Designing a minibinder for a DinB-like protein

The target, a DinB-like domain-containing protein from a Gemmatimonadota bacterium: MHARLAETMSYVEEQRRELLQSFEGVSGDRLCRRAAPDAWSVAEILDHLRMVESGIARLITKRVGQAKEAGIGEEQSTESVMPSFDRYSAALETTVLKSPSTVRPRENIDISEALDGLESSREALRGAVVSASGLPLGEIKHTHVILGELDLYQWLIFLGQHEGRHKKQIERTLKSIPE

The starting binder, of 70 residues: GSFSEAFSPEEIRERLKKIAETADEDDIRFAFLFLSDFLTEEQLEEIFEILKNENEENLLEIIKEFLKQF

Structure prediction before any mutation:
Amino acid sequence: MHARLAETMSYVEEQRRELLQSFEGVSGDRLCRRAAPDAWSVAEILDHLRMVESGIARLITKRVGQAKEAGIGEEQSTESVMPSFDRYSAALETTVLKSPSTVRPRENIDISEALDGLESSREALRGAVVSASGLPLGEIKHTHVILGELDLYQWLIFLGQHEGRHKKQIERTLKSIPE
Amino acid sequence: GSFSEAFSPEEIRERLKKIAETADEDDIRFAFLFLSDFLTEEQLEEIFEILKNENEENLLEIIKEFLKQF
Repeated sequence: MHARLAETMSYVEEQRRELLQSFEGVSGDRLCRRAAPDAWSVAEILDHLRMVESGIARLITKRVGQAKEAGIGEEQSTESVMPSFDRYSAALETTVLKSPSTVRPRENIDISEALDGLESSREALRGAVVSASGLPLGEIKHTHVILGELDLYQWLIFLGQHEGRHKKQIERTLKSIPE
Repeated sequence: GSFSEAFSPEEIRERLKKIAETADEDDIRFAFLFLSDFLTEEQLEEIFEILKNENEENLLEIIKEFLKQF
């Protein structure tokens, strides 16, 4: 795997590990409970993360395939891509996640199903990333509806940052649920 | 931060419309996931009404499905 992509994926995998640790040992009953009628449960948050990850995996596969057909060259830089997301990180870290009930994921998803789904979406992401190795992902762009135009390295950094923000939401959710 | 609190519904609408013109239904659903992270229910309703009024029928069907799930 190209060094720039390996660095990016190391960040992504670290964020997933921290996410899973944040609810380790918590009962399935608490993980499926909402702190308020209009809030998301942990299981629902995880299903949202699955959908985001699956979407990014599909985005990478599609855009990489199009770029290869168009004759894109090879990655020419070994410089870290992590700083390219710094302009967004501070603002995103201070943003309170809204999670409105009108766009909540599937009703009544259990924790086992949510975790299996999240493992499947990570396998899909890893496959997409392998297919992208060696390409200049900084030249392949797609519009983020909130953040504007991002390249594919920045989309992967966003994935990890997004999971980190939802980890904090999970921690607040669990703190708010009676024992 | 001022960045997250200043999200323009018009900019979001224009980006969503552009995504819909060049992408399939799955890309539109994908974009909507991020709206749930950043926008209140009232802000989402505002965007949905604008799209409805602009005769964006493909987006409107996706929005209807979103609003009726769960």

The binder's second helix lies across a mostly hydrophobic site that includes target V52, W155 and F158, beside histidines H48, H162 and H166. The target loops around P100 and V145 flank it. All structures and binding outcomes here are computed, not measured. Each trial is compared with the parent sequence, the best design so far.

Trial 1. Per the model, F30L with L33R greatly enhances recognition of the target. Leucine keeps the phenylalanine's contacts with target V52, G55, I56 and W155. Arginine still lies along target M51 and V52, and adds hydrogen bonds to H48 and the V103 backbone, suggesting that a long chain with a polar tip suits this spot. Both changes enter the parent sequence.

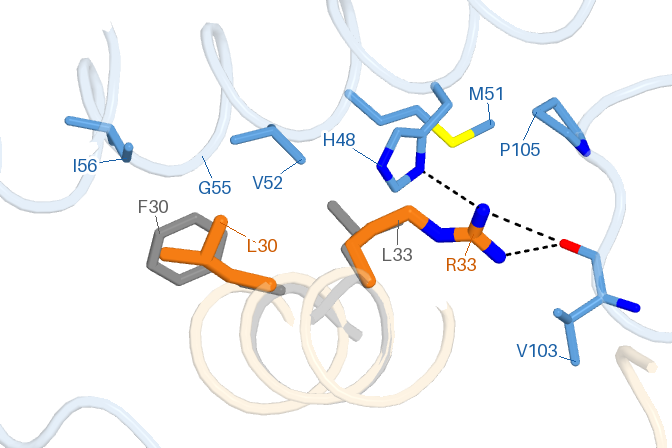
F30L and L33R near target H48, M51, V52 and V103, with old side chains gray, new ones orange and target residues blue. Dashes in these pictures mark polar contacts in a single prediction; the text counts only contacts that most of the models share.

Trial 2. In the variant with A6F, R15N, I28L and S36V, predicted recognition is better. Binder F6 reaches target A91 and T94, which alanine did not. The shorter N15 keeps a hydrogen bond to the target's V145 backbone but loses the one to I146. V36 trades a backbone bond with target S99 for contact with P100, while position 28 stays off the interface. All four carry forward, their contributions unresolved.

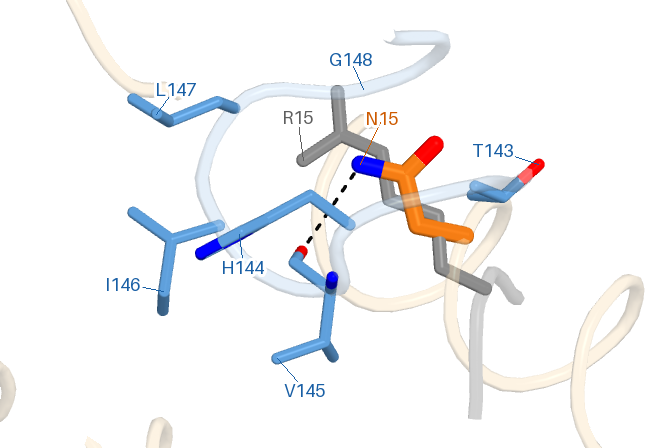
R15N beside target T143, V145 and I146.

Trial 3. For D37A with F70D, predicted affinity goes down. Alanine cannot make the aspartate's hydrogen bonds to target H48, H162 and H166, a likely cause. D70 also loses the backbone bond to target R104. The parent sequence stands.

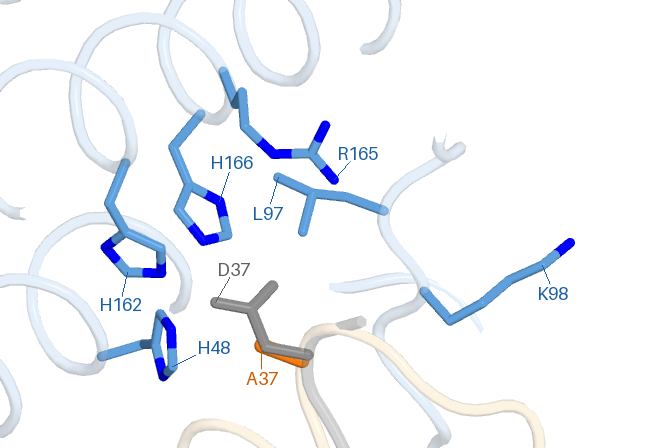
D37A facing target H48, H162 and H166.

Trial 4. Carrying I63L and F70Y, the binder is expected to attach more firmly. Tyrosine settles among target W40, M51, V103, R104 and P105 and hydrogen-bonds to H48. Position 63 has no lasting target contact either way, so the hydroxyl-bearing ring is the likelier contributor. Both changes are kept.

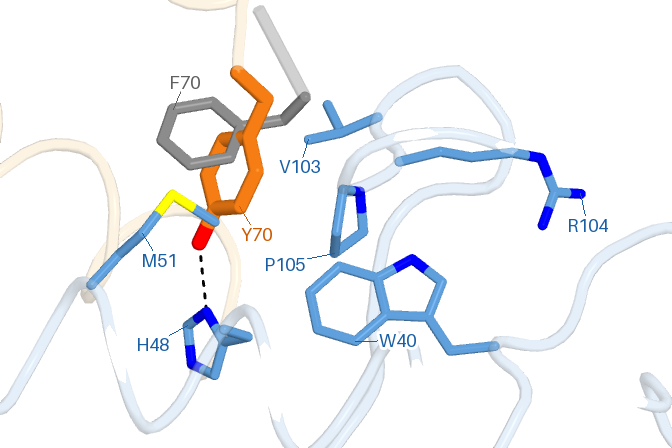
F70Y near target W40, H48 and M51, with the old binder laid onto the new pose.

Trial 5. Per the model, combining L35I, V36A, F38Y and N58F impairs recognition. Alanine gives up valine's contacts with target W40, P100 and V103. Y38 exchanges target T95 and reaches L97 and H162, perhaps bringing its hydroxyl into too greasy a spot. I35 still touches target V145, and binder position 58 stays clear of the target. None is kept.

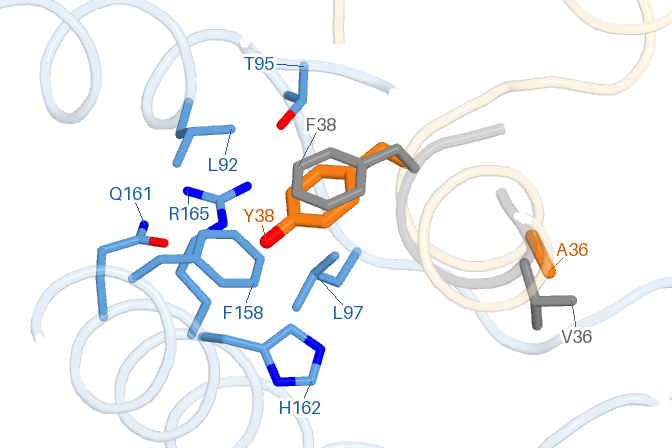
F38Y and V36A, with target L92, T95, L97 and F158.

Trial 6. In the L35I and I50Y variant, modelled recognition is poorer. Position 35 touches target V145 before and after, and position 50 makes no stable contact, so these contacts do not explain the decline. Isoleucine's branching near the backbone may suit the helix less well. Both are dropped.

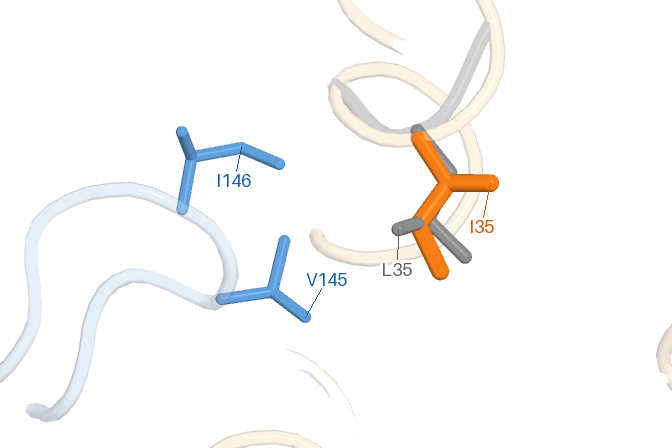
L35I beside target V145 and I146.

Trial 7. For F7L, R33K, D37Y and L67Q together, computed affinity falls. Y37 gains a hydrogen bond to target R165 but forfeits all three to the histidines, which again seem to favor aspartate. Binder L7 loses target T95, K33 loses V52, and Q67 loses V103. The parent sequence is unchanged.

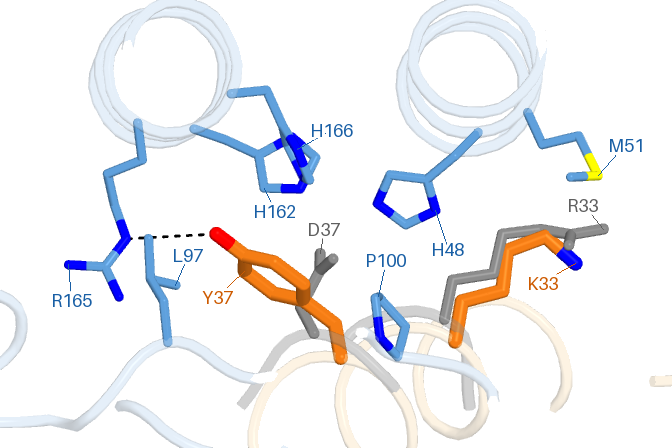
D37Y and R33K near target H48, M51, H162 and H166.

Trial 8. Carrying V36A, L39M, E41K and Y70H, the binder is predicted to attach less firmly. Lysine loses the glutamate's hydrogen bonds to target S101 and T102, plausibly because it cannot accept them. H70 bonds to the target's T102 backbone but leaves W40, H48 and M51. A36 loses target P100, and position 39 remains marginal. All are discarded.

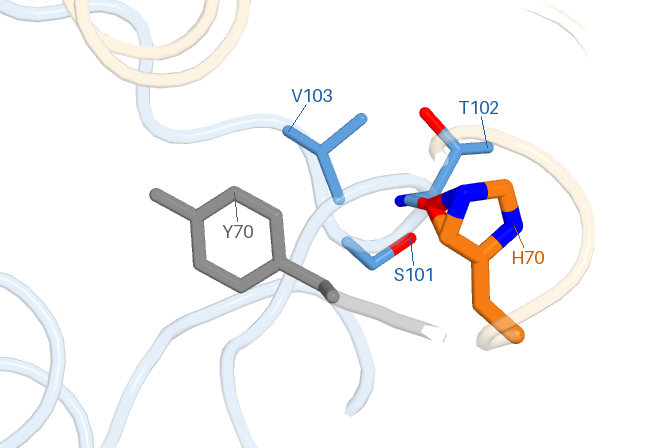
Y70H near target S101, T102 and V103, with the old binder laid onto the new pose.

Trial 9. Per the model, F7A with L44I leaves recognition about the same. Alanine loses target T95 and only grazes I146, while I44 just brushes P100. Binder F6 picks up target L92 and I146, perhaps covering for the missing ring. The parent sequence stays.

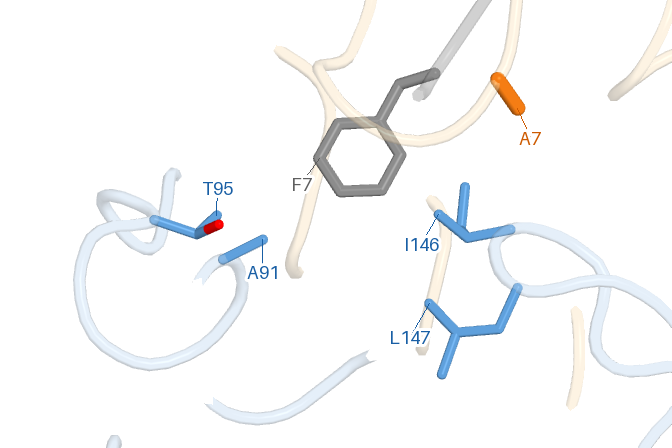
F7A near target T95 and I146.

Trial 10. In the F6L and N15Y variant, predicted recognition is much poorer. Tyrosine hydrogen-bonds to the target backbone at T143 instead of V145, and binder I19 loses both residues. Position 6 shifts from target A91 to I146. The bulky tyrosine may disturb how the first helix sits against this loop. Neither change is kept.

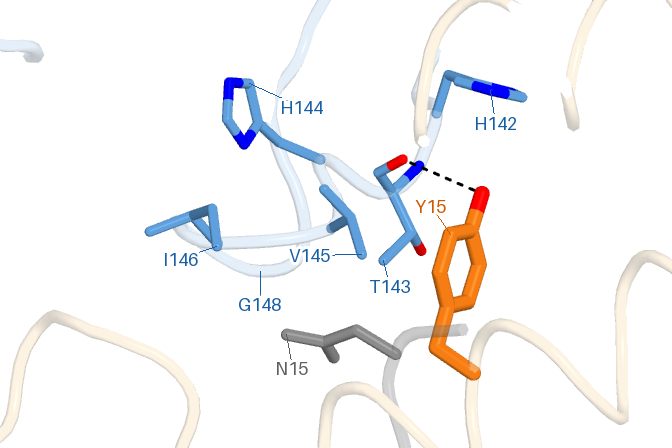
Y15 replacing asparagine (N15Y) beside target T143, H144 and V145.

Trial 11. For N15D, A31F, F34T and F38L together, predicted affinity drops sharply. The model cannot place this variant reliably, so its contacts are unknown. In the parent sequence, binder A31 sits against target V145, while F34 and F38 cover a patch around F158. Crowding the first site while shrinking both rings could spoil the fit. The set is rejected.

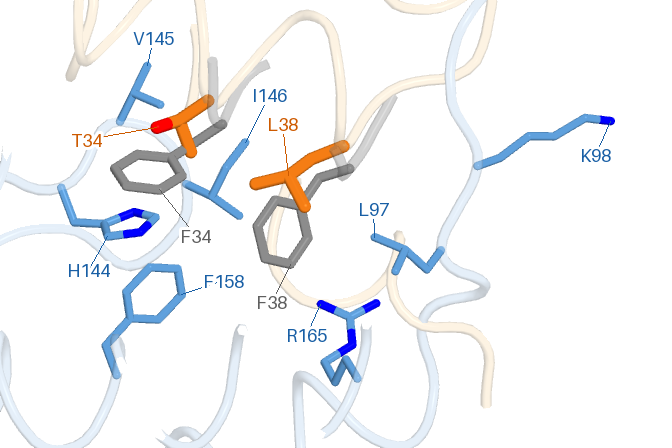
F38L and F34T near target H144, I146 and F158, with the variant laid onto the earlier design's pose.

Trial 12. Carrying F7L, F34W, E41H and Y70W, the binder is expected to attach less firmly. W34 adds target I56, V145 and H162, but binder L30 loses I56 and W155, suggesting crowding. H41 abandons the target's S101 and T102, and W70 lacks tyrosine's bond to H48. L7 loses target T95, though alanine's similar loss was tolerated. None carries forward.

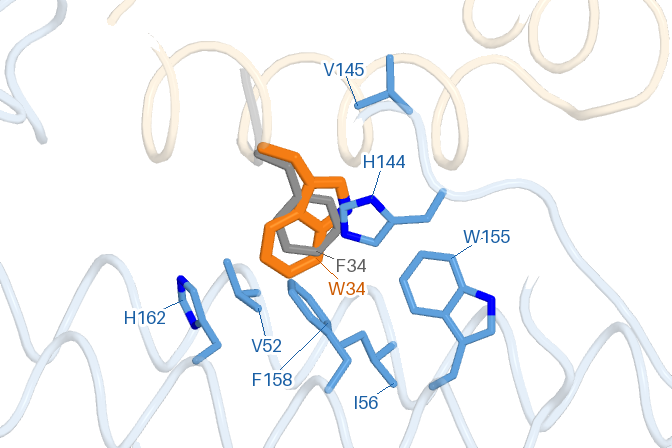
F34W among target V52, I56, W155 and F158.

Trial 13. Per the model, F34N with F38Y impairs recognition. The small, polar N34 loses target V52 and W155, and Y38 loses T95 and F158. This hydrophobic surface appears better matched by two phenylalanines, and both remain.

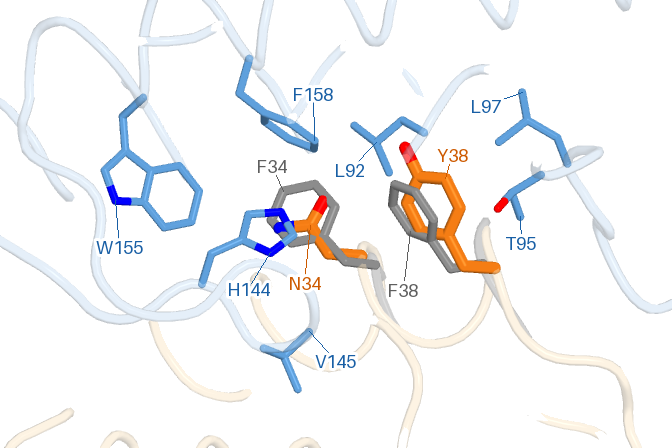
F38Y and F34N near target L92, W155 and F158.

Trial 14. In the N15D and L16F variant, modelled recognition is far poorer. Both positions still touch target V145, but the hydrogen bond to its backbone disappears. Asparagine can donate to a backbone carbonyl and aspartate normally cannot, which may explain the loss, though the larger F16 could contribute. Both are dropped.

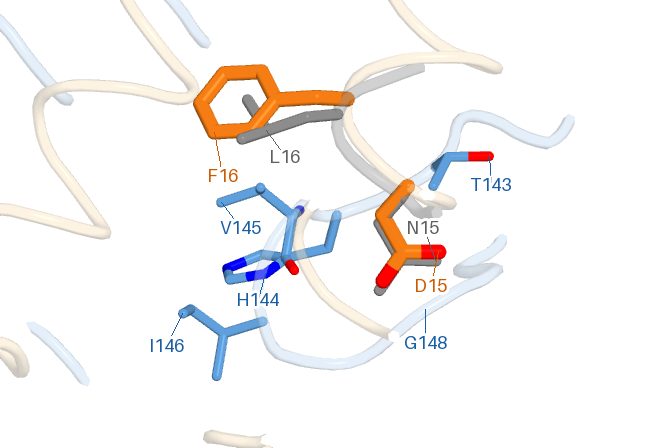
N15D and L16F beside target T143 and V145.

Trial 15. For I12L with N15I, computed affinity falls steeply. Isoleucine's side chain cannot hydrogen-bond and only skims target V145 and I146. Binder L12 loses target I146 and L16 loses V145, so the first helix seems to loosen from the loop. The parent sequence stands.

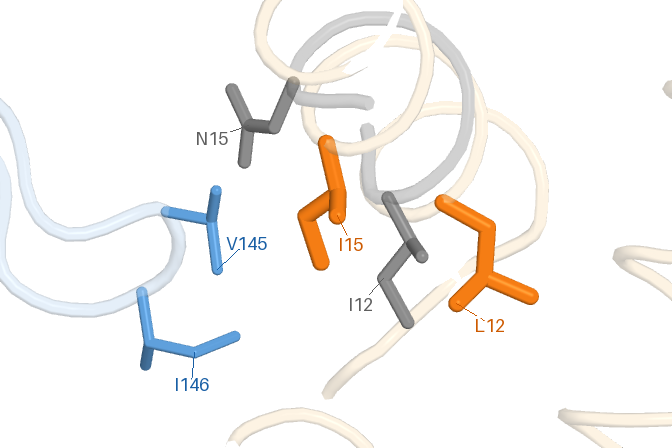
N15I and I12L near target V145 and I146, with the old binder laid onto the new pose.

The best design comes from trial 4 and carries A6F, R15N, I28L, F30L, L33R, S36V, I63L and F70Y. It is predicted to bind far better than the start, with a confidently modelled interface.

Its sequence: GSFSEFFSPEEIRENLKKIAETADEDDLRLAFRFLVDFLTEEQLEEIFEILKNENEENLLEILKEFLKQY

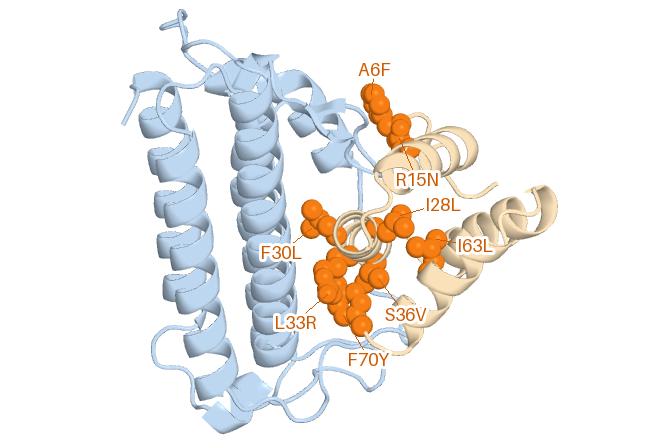
The final complex, with the target pale blue, the binder pale orange and side chains that differ from the start as orange spheres.

Since every trial combines changes, preferences at single positions are inferences. The predictions favor a hydrophobic second helix, with binder L30, F34 and F38 covering target V52, W155, F158 and L92, a small A31 against V145, and V36 against P100. Polar groups complete it: binder D37 meets the three target histidines, R33 lies along M51, Y70 offers its hydroxyl to H48, and E41 bonds to S101 and T102. Binder D24, D26 and D27 form salt bridges with the target's R58 and K62 patch, though they go untested.

On the first helix, the predictions favor asparagine at binder position 15, hydrogen-bonded to the target's V145 backbone. Every variant that loses this bond or its pose through a change at 15 fares far worse, whereas position 7 appears tolerant. The modelled results argue against aspartate, isoleucine or tyrosine at 15, replacing D37, E41 or Y70, and making F34 or F38 smaller, larger or more polar.